# Antibody variants against a bacterial HI0074 family protein

The antibody Fv covers a mostly helical surface on its target, a bacterial nucleotidyltransferase substrate binding protein of the HI0074 family. A tyrosine and a leucine offer nonpolar contact there, surrounded by serines and a mixture of acidic and basic side chains.

Target sequence: MLELTSLEKALSSLEQAIVRSQREPMDEEVRDSVIQRFEYSYELSWKMLKRQLEIDSPTPVSIDAMGFKEMIRESAERGLINNPESWFEYRRQRNMTSHAYNEAKAKQVYKTALVFIQDAKTLLQNLKQRNV

Starting design: VH: QVQLVQSGAEVKKPGASVKVSCKAFGYTSTNYVIHWVRQAPGQGLEWVGWIIIAVAYTNYAQKFQGRVTMTRDTSISTAYMELSRLRSDDTAVYYCARSVSYRSPLEIWGQGTMVTVSS VL: DIQMTQSPSSVSASVGDRVTIACRASESEDSSVNWYQQRPGKAPQLLIYAASNLQSGVPSRFSGSGSGTDFTLTINSLQPEDFATYYCQQGDFYYYTFGGGTKLEIK

Predicted starting complex, target first:
Amino acid sequence: MLELTSLEKALSSLEQAIVRSQREPMDEEVRDSVIQRFEYSYELSWKMLKRQLEIDSPTPVSIDAMGFKEMIRESAERGLINNPESWFEYRRQRNMTSHAYNEAKAKQVYKTALVFIQDAKTLLQNLKQRNV
Amino acid sequence: QVQLVQSGAEVKKPGASVKVSCKAFGYTSTNYVIHWVRQAPGQGLEWVGWIIIAVAYTNYAQKFQGRVTMTRDTSISTAYMELSRLRSDDTAVYYCARSVSYRSPLEIWGQGTMVTVSS
Amino acid sequence: DIQMTQSPSSVSASVGDRVTIACRASESEDSSVNWYQQRPGKAPQLLIYAASNLQSGVPSRFSGSGSGTDFTLTINSLQPEDFATYYCQQGDFYYYTFGGGTKLEIK
Repeated sequence: MLELTSLEKALSSLEQAIVRSQREPMDEEVRDSVIQRFEYSYELSWKMLKRQLEIDSPTPVSIDAMGFKEMIRESAERGLINNPESWFEYRRQRNMTSHAYNEAKAKQVYKTALVFIQDAKTLLQNLKQRNV
Repeated sequence: QVQLVQSGAEVKKPGASVKVSCKAFGYTSTNYVIHWVRQAPGQGLEWVGWIIIAVAYTNYAQKFQGRVTMTRDTSISTAYMELSRLRSDDTAVYYCARSVSYRSPLEIWGQGTMVTVSS
Repeated sequence: DIQMTQSPSSVSASVGDRVTIACRASESEDSSVNWYQQRPGKAPQLLIYAASNLQSGVPSRFSGSGSGTDFTLTINSLQPEDFATYYCQQGDFYYYTFGGGTKLEIK
């Protein structure tokens, strides 16, 4: 059974930051707070997704051997997520945050975070349903 | 200019706890991560853990899990590391260091806090 | 925990020499390696980030290269102030680790 409290808190924090960023669209500090929350919310979503696949698999070691794209496709096949292509993009965007990035990259990652929150909340709902 | 200023040296007995502070100056945002890194005399750098300042989310090195707690008070721009059940091999200089993200390099370092554990 | 290996553990060289320090990192899709300099009695300082990018204020005699698991720091034309210990470092969400260090002694 998964412990989902950290993911739930992360997504709530991200959602609150997004709401504030839409009220204060010119505030670069608020935008950066959305980006930061996207980063760790993605990591927690990925961790929970992987752990759920391991729980559901008769051979958890085979999950550890999966590449990223294979794992995302398997997750969609099992109904944990709806759109594998979106999750490929979330990872690409997360990788852009590893170092100082320019204004254009910040805006791009910010826009991605606005889409990510919807998919991440769907994942959380699916995980909760499987771990009642 | 951004600076990290740490609390002063501590001398402790085995079994005690120590709490080191790290205050940030010249930056008002909470959009950063504070790492704690220690260095025993004559030894290399050893990562203890990090805290994401805005949300207080933490990760600790396995070696310190159960003995270390990292916290912060954003109203005074200060991060803390508390290490409990001290032993003589915890004697080290403890540094705080700042990064933009948990994946980013440690761009700014505090001056270090010597913690000596002796009976 | 992920381990990094760094070699050599120490090196003696003369002013003007070229020195290369090696670091083997864990293979990762996010194989970003950073380099730090620590002068005696001082806190470490960031030198190179993301394998090859010089931090602001770092002299051009320092360079980094590598990808995958093998990374190097090169110092061209050593200066007396380069006497220090050098550390490589790798980290992600779940781990953060330093190499064992390379002590550079100027002859």

Binder residues carry HC (heavy chain) or LC (light chain), and residues without a prefix belong to the target. Numbering is sequential along each chain. All structures and outcomes here are computed, and none has been checked by experiment. Each design makes one substitution in the working design, the best so far, and is compared with it.

## 1. HC Asn31→Pro

HC Asn31, in CDR-H1, hydrogen bonds to the side chain and backbone of Glu29 and rests against Asp32 and Ser33. With proline, predicted binding is far weaker. No reliable arrangement of the complex emerges, so new contacts cannot be read. Proline lacks the hydrogen-bonding amide and restricts the backbone, either of which may unsettle the loop.

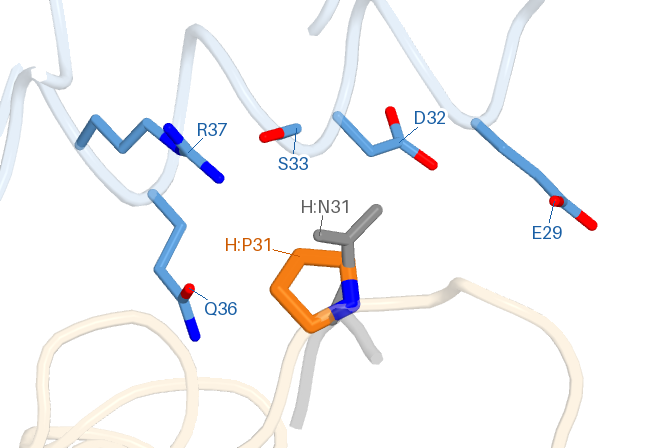
HC Asn31→Pro, with the old side chain in gray, the new one in orange, and target Glu29, Asp32 and Ser33 in blue. Dashes in these pictures mark polar contacts in a single prediction; the text counts only contacts that most of the models share.

## 2. HC Asn31→Asp

The same asparagine, bonded to Glu29, becomes an acid of similar shape. This variant outperforms the start in silico and becomes the working design.

HC Asp31 leaves Glu29, hydrogen bonds to Ser33 and forms a salt bridge with Arg37, the likely source of the gain. Elsewhere, HC Tyr57 picks up Ser6 and Lys47, while a few contacts disappear, including HC Ile52 with Gln36 and LC Tyr49 with His99.

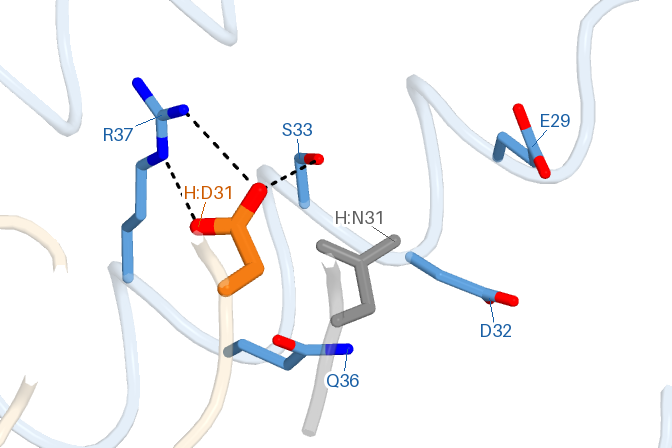
HC Asn31→Asp with target Glu29, Ser33 and Arg37.

## 3. HC Val55→His

HC Val55, in CDR-H2, lies against Lys9 and Tyr40. Histidine makes the modelled interaction much weaker and leaves the binder's placement uncertain. A wider, more polar ring probably fits poorly where valine meets the tyrosine ring and the lysine side chain.

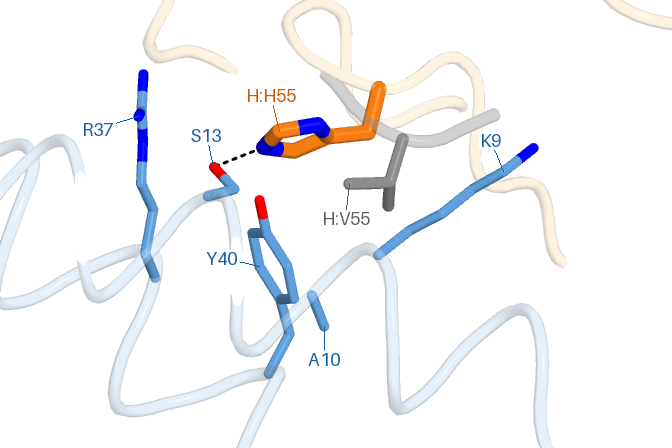
HC Val55→His with target Lys9, Ala10 and Tyr40.

## 4. HC Tyr102→His

In CDR-H3, HC Tyr102 lies across Glu39, Tyr40 and Glu43 and hydrogen bonds to Glu43. The histidine variant underperforms by a wide margin in silico, yielding no dependable structure of the complex. The shorter ring may be unable to keep the Glu43 bond, a loss this working design seems to tolerate poorly.

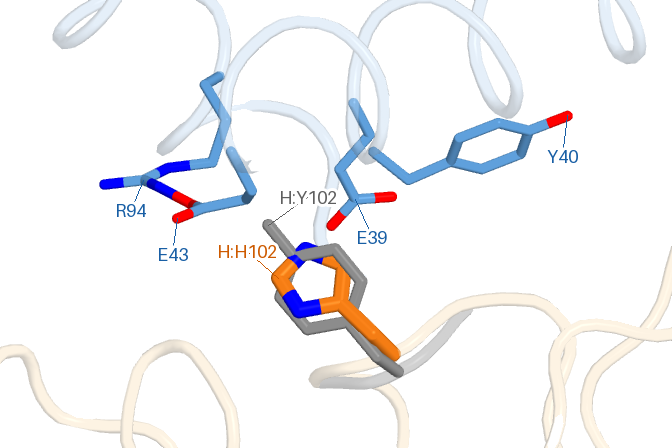
HC Tyr102→His laid onto the earlier design's pose, with target Glu39, Tyr40 and Glu43.

## 5. LC Phe93→Asn

LC Phe93, in CDR-L3, sits against Glu43 and Leu44. Predicted binding weakens sharply with asparagine, and the complex is too uncertain to inspect. A small polar amide is presumably a poor replacement for a ring covering the nonpolar Leu44.

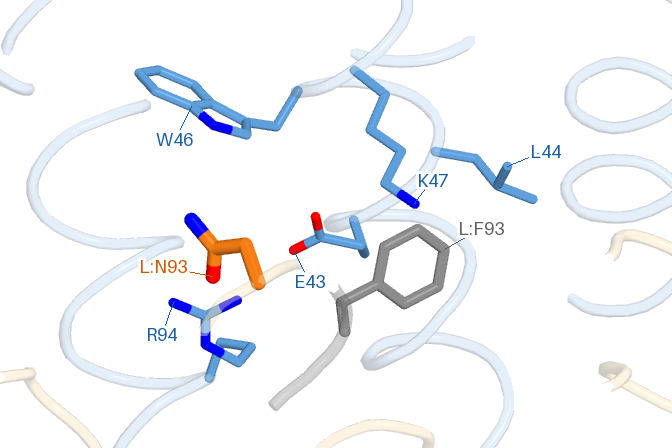
LC Phe93→Asn with target Glu43, Leu44 and Lys47.

## 6. HC Tyr57→Arg

HC Tyr57, in CDR-H2, touches Ser6 and Leu44 and hydrogen bonds to Lys47. With arginine the modelled interaction gets far weaker, and no trustworthy binding geometry remains. Plausible causes are the loss of aromatic contact with Leu44 and the arrival of positive charge beside Lys47.

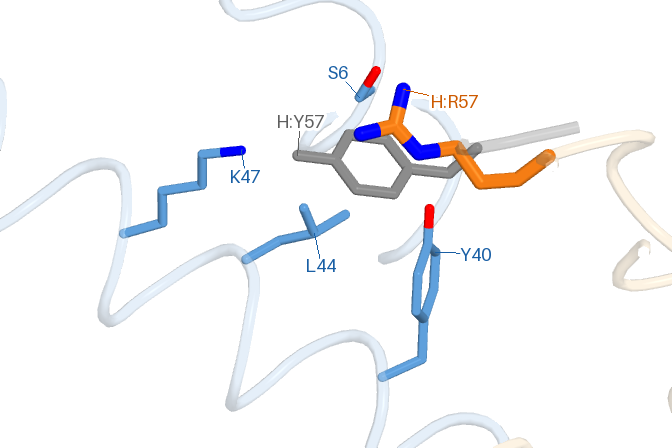
HC Tyr57→Arg with target Ser6, Leu44 and Lys47.

## 7. HC Val55→Ile

Isoleucine adds one carbon to the valine that contacts Lys9 and Tyr40. Predicted binding is stronger, and the substitution joins HC Asp31 in the working design. HC Ile55 keeps both neighbours and also reaches Ala10. It appears to fill a small space while preserving the branched, nonpolar character that histidine lacks.

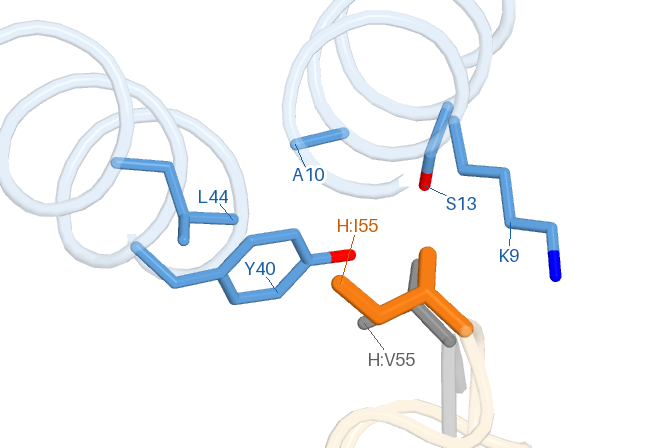
HC Val55→Ile with target Lys9, Ala10 and Tyr40.

## 8. HC Ala54→Glu

HC Ala54, also in CDR-H2, only grazes Tyr40. Glutamate strengthens the modelled interaction and is carried forward.

The longer side chain hydrogen bonds to Ser13 and forms a salt bridge with Arg37, lying against both. Arg37 now has acidic partners from two loops. The benefit probably comes from giving a nearly idle position the reach and charge to engage these residues.

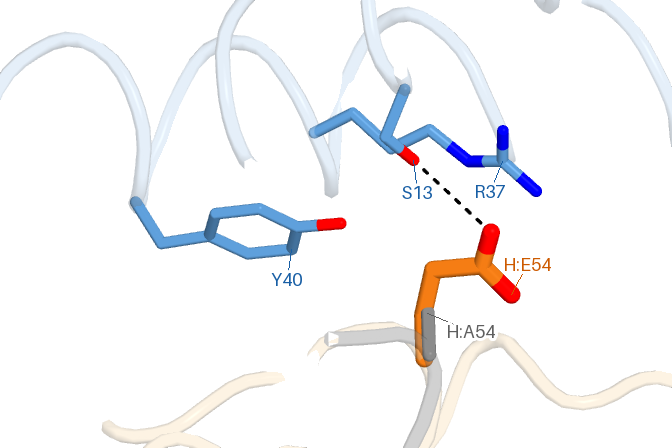
HC Ala54→Glu with target Ser13, Arg37 and Tyr40.

## 9. HC Asp31→Arg

This substitution reverses the charge of the residue that hydrogen bonds to Ser33 and pairs with Arg37. In silico, the design falls far behind the working design, and the binder cannot be placed with confidence. Exchanging attraction to Arg37 for repulsion is the likeliest explanation, though added bulk may contribute.

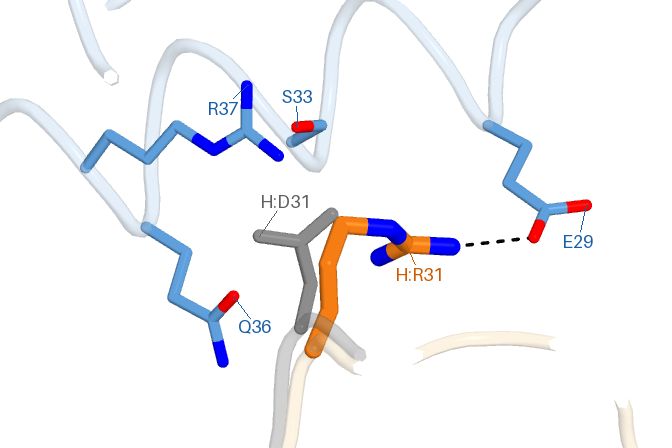
HC Asp31→Arg with target Glu29, Ser33 and Arg37.

## 10. HC Tyr102→His

Histidine is now tried with HC Glu54 and HC Ile55 present. Here the tyrosine contacts Glu39, Tyr40 and Glu43, with hydrogen bonds to Glu43 and the Glu39 backbone. Predicted binding is essentially unchanged, and the working design keeps tyrosine.

HC His102 touches the same residues without those hydrogen bonds. Meanwhile LC Asp30 gains a salt bridge with Arg94, and LC Asp92 no longer sits close to the like-charged Glu43. These shifts may offset the loss. The contrast with design 4 also suggests that the two CDR-H2 substitutions make the interface more tolerant, although their roles cannot be separated.

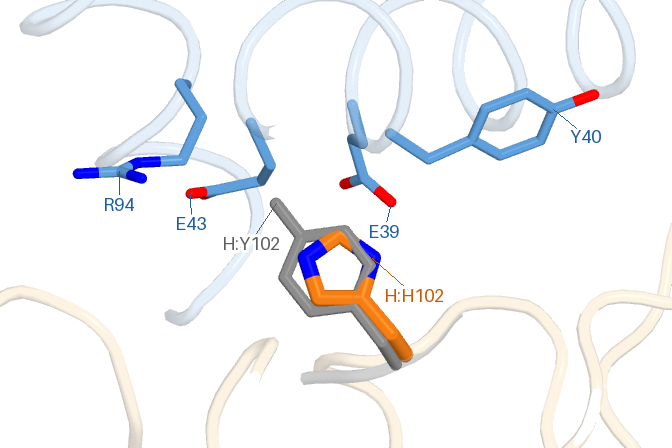
HC Tyr102→His with target Glu39, Tyr40, Glu43 and Arg94.

## 11. HC Ile55→Tyr

HC Ile55 nestles among Lys9, Ala10 and Tyr40. Tyrosine underperforms heavily in silico and gives no credible model of the complex. Taken with the histidine result, this suggests a space that accepts a compact aliphatic side chain but is the wrong shape for a ring.

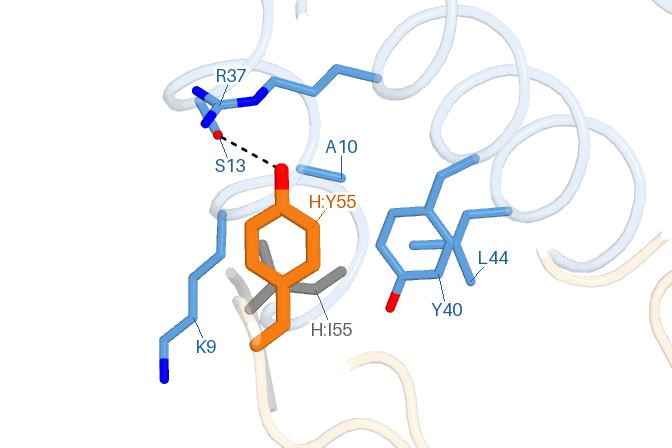
HC Ile55→Tyr with target Lys9, Ala10, Ser13 and Tyr40.

## 12. HC Ile52→Tyr

HC Ile52, in CDR-H2, leans on Tyr40. The modelled interaction gets weaker with tyrosine.

The new ring still touches Tyr40, which gains a contact with LC Phe93 and a hydrogen bond to the HC Tyr102 backbone. However, HC Ile55 loses Tyr40, HC Arg103 no longer rests against Arg94, and LC Asp30 loses a salt bridge with Arg91. The larger residue may shift the interface enough to cost more than it adds.

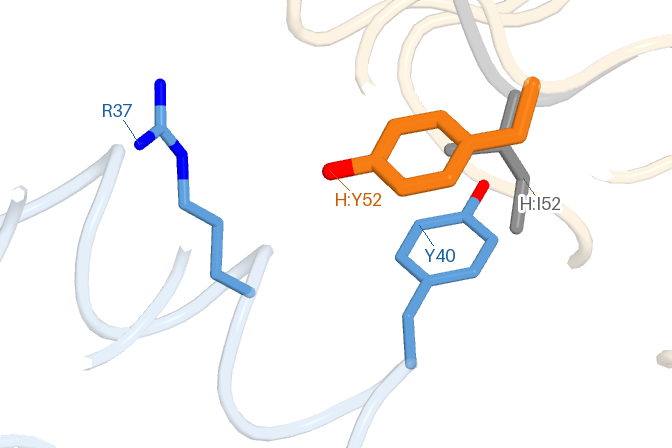
HC Ile52→Tyr with target Arg37 and Tyr40.

## 13. HC Asp31→Leu

A nonpolar, similarly branched side chain replaces the aspartate that engages Ser33 and Arg37. The result is weaker predicted binding.

HC Leu31 touches Ser33, Gln36 and Arg37 but makes neither the hydrogen bond nor the salt bridge. HC Glu54 gains a hydrogen bond to Tyr40 and loses its close packing with Arg37. Nonpolar contact apparently cannot make up for the acid's interactions.

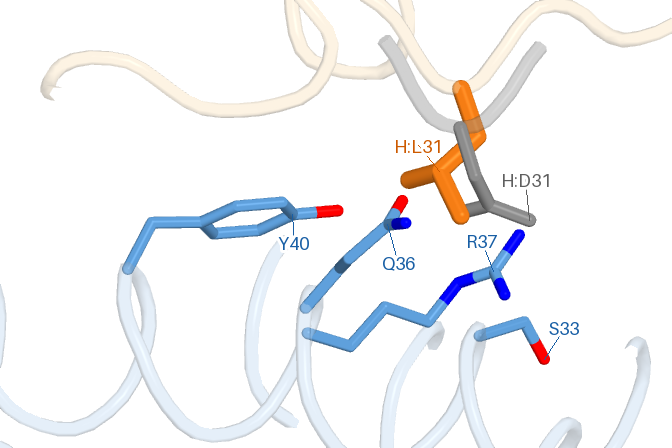
HC Asp31→Leu with target Ser33, Gln36 and Arg37.

## 14. HC Asp31→Trp

The aspartate beside Ser33 and Arg37 gives way to a large aromatic residue. The modelled interaction becomes far weaker.

HC Trp31 spreads over Glu29, Val30, Ser33 and Arg37 without the aspartate's polar bonds. HC Glu54 again loses packing with Arg37, and the salt bridge from LC Asp30 to Arg91 disappears. Bulk likely compounds the missing charge, which would explain a larger penalty than with leucine.

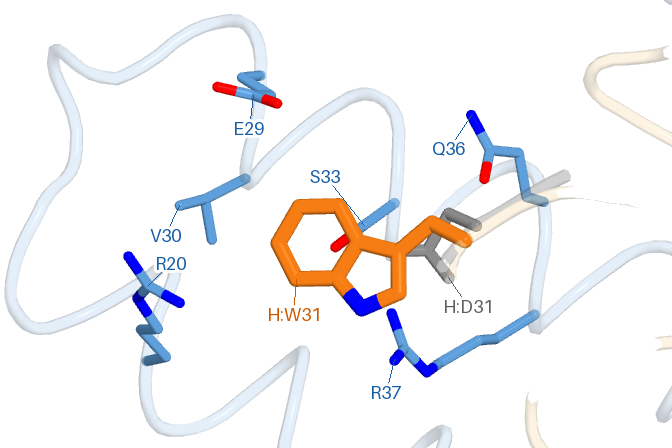
HC Asp31→Trp with target Glu29, Val30, Ser33 and Arg37.

## The final design

Design 8 is the best overall. It carries HC Asn31→Asp, HC Val55→Ile and HC Ala54→Glu, and it far outperforms the start in silico, with a confidently predicted interface.

Final sequence: VH: QVQLVQSGAEVKKPGASVKVSCKAFGYTSTDYVIHWVRQAPGQGLEWVGWIIIEIAYTNYAQKFQGRVTMTRDTSISTAYMELSRLRSDDTAVYYCARSVSYRSPLEIWGQGTMVTVSS VL: DIQMTQSPSSVSASVGDRVTIACRASESEDSSVNWYQQRPGKAPQLLIYAASNLQSGVPSRFSGSGSGTDFTLTINSLQPEDFATYYCQQGDFYYYTFGGGTKLEIK

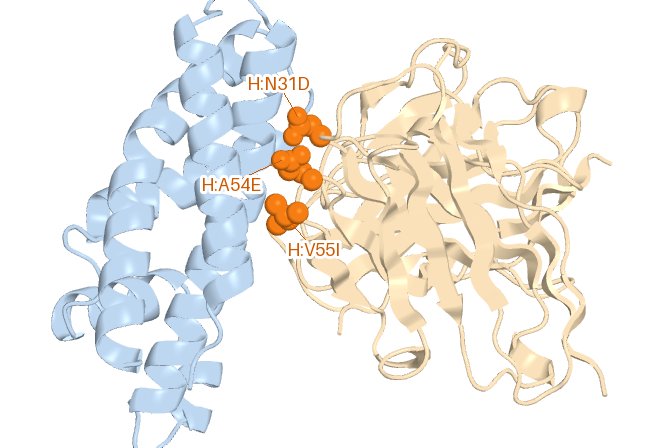
The whole final complex, with the target in pale blue, the binder in pale orange and the side chains that differ from the start as orange spheres.

## What this target wants from a binder

The predictions favor acids around Arg37: a short one at HC 31 that also bonds to Ser33, and a longer one at HC 54 that reaches Ser13. Beside Tyr40 they favor branched aliphatic side chains, with isoleucine the best tested at both HC 52 and HC 55. Near Leu44 they favor the aromatic HC Tyr57 and LC Phe93, though each is compared with only one alternative.

HC Tyr102 spans Glu39, Tyr40 and Glu43 and is the safer choice, since histidine matches it only with the improved CDR-H2. HC Ser101, HC Arg103 and LC Asp30 add polar contacts whose importance remains untested.

The predictions disfavor proline, positive charge or nonpolar bulk at HC 31, rings at HC 55, tyrosine at HC 52, arginine at HC 57 and asparagine at LC 93. On this surface, they reward matched charge and fitting size more than simply touching additional residues.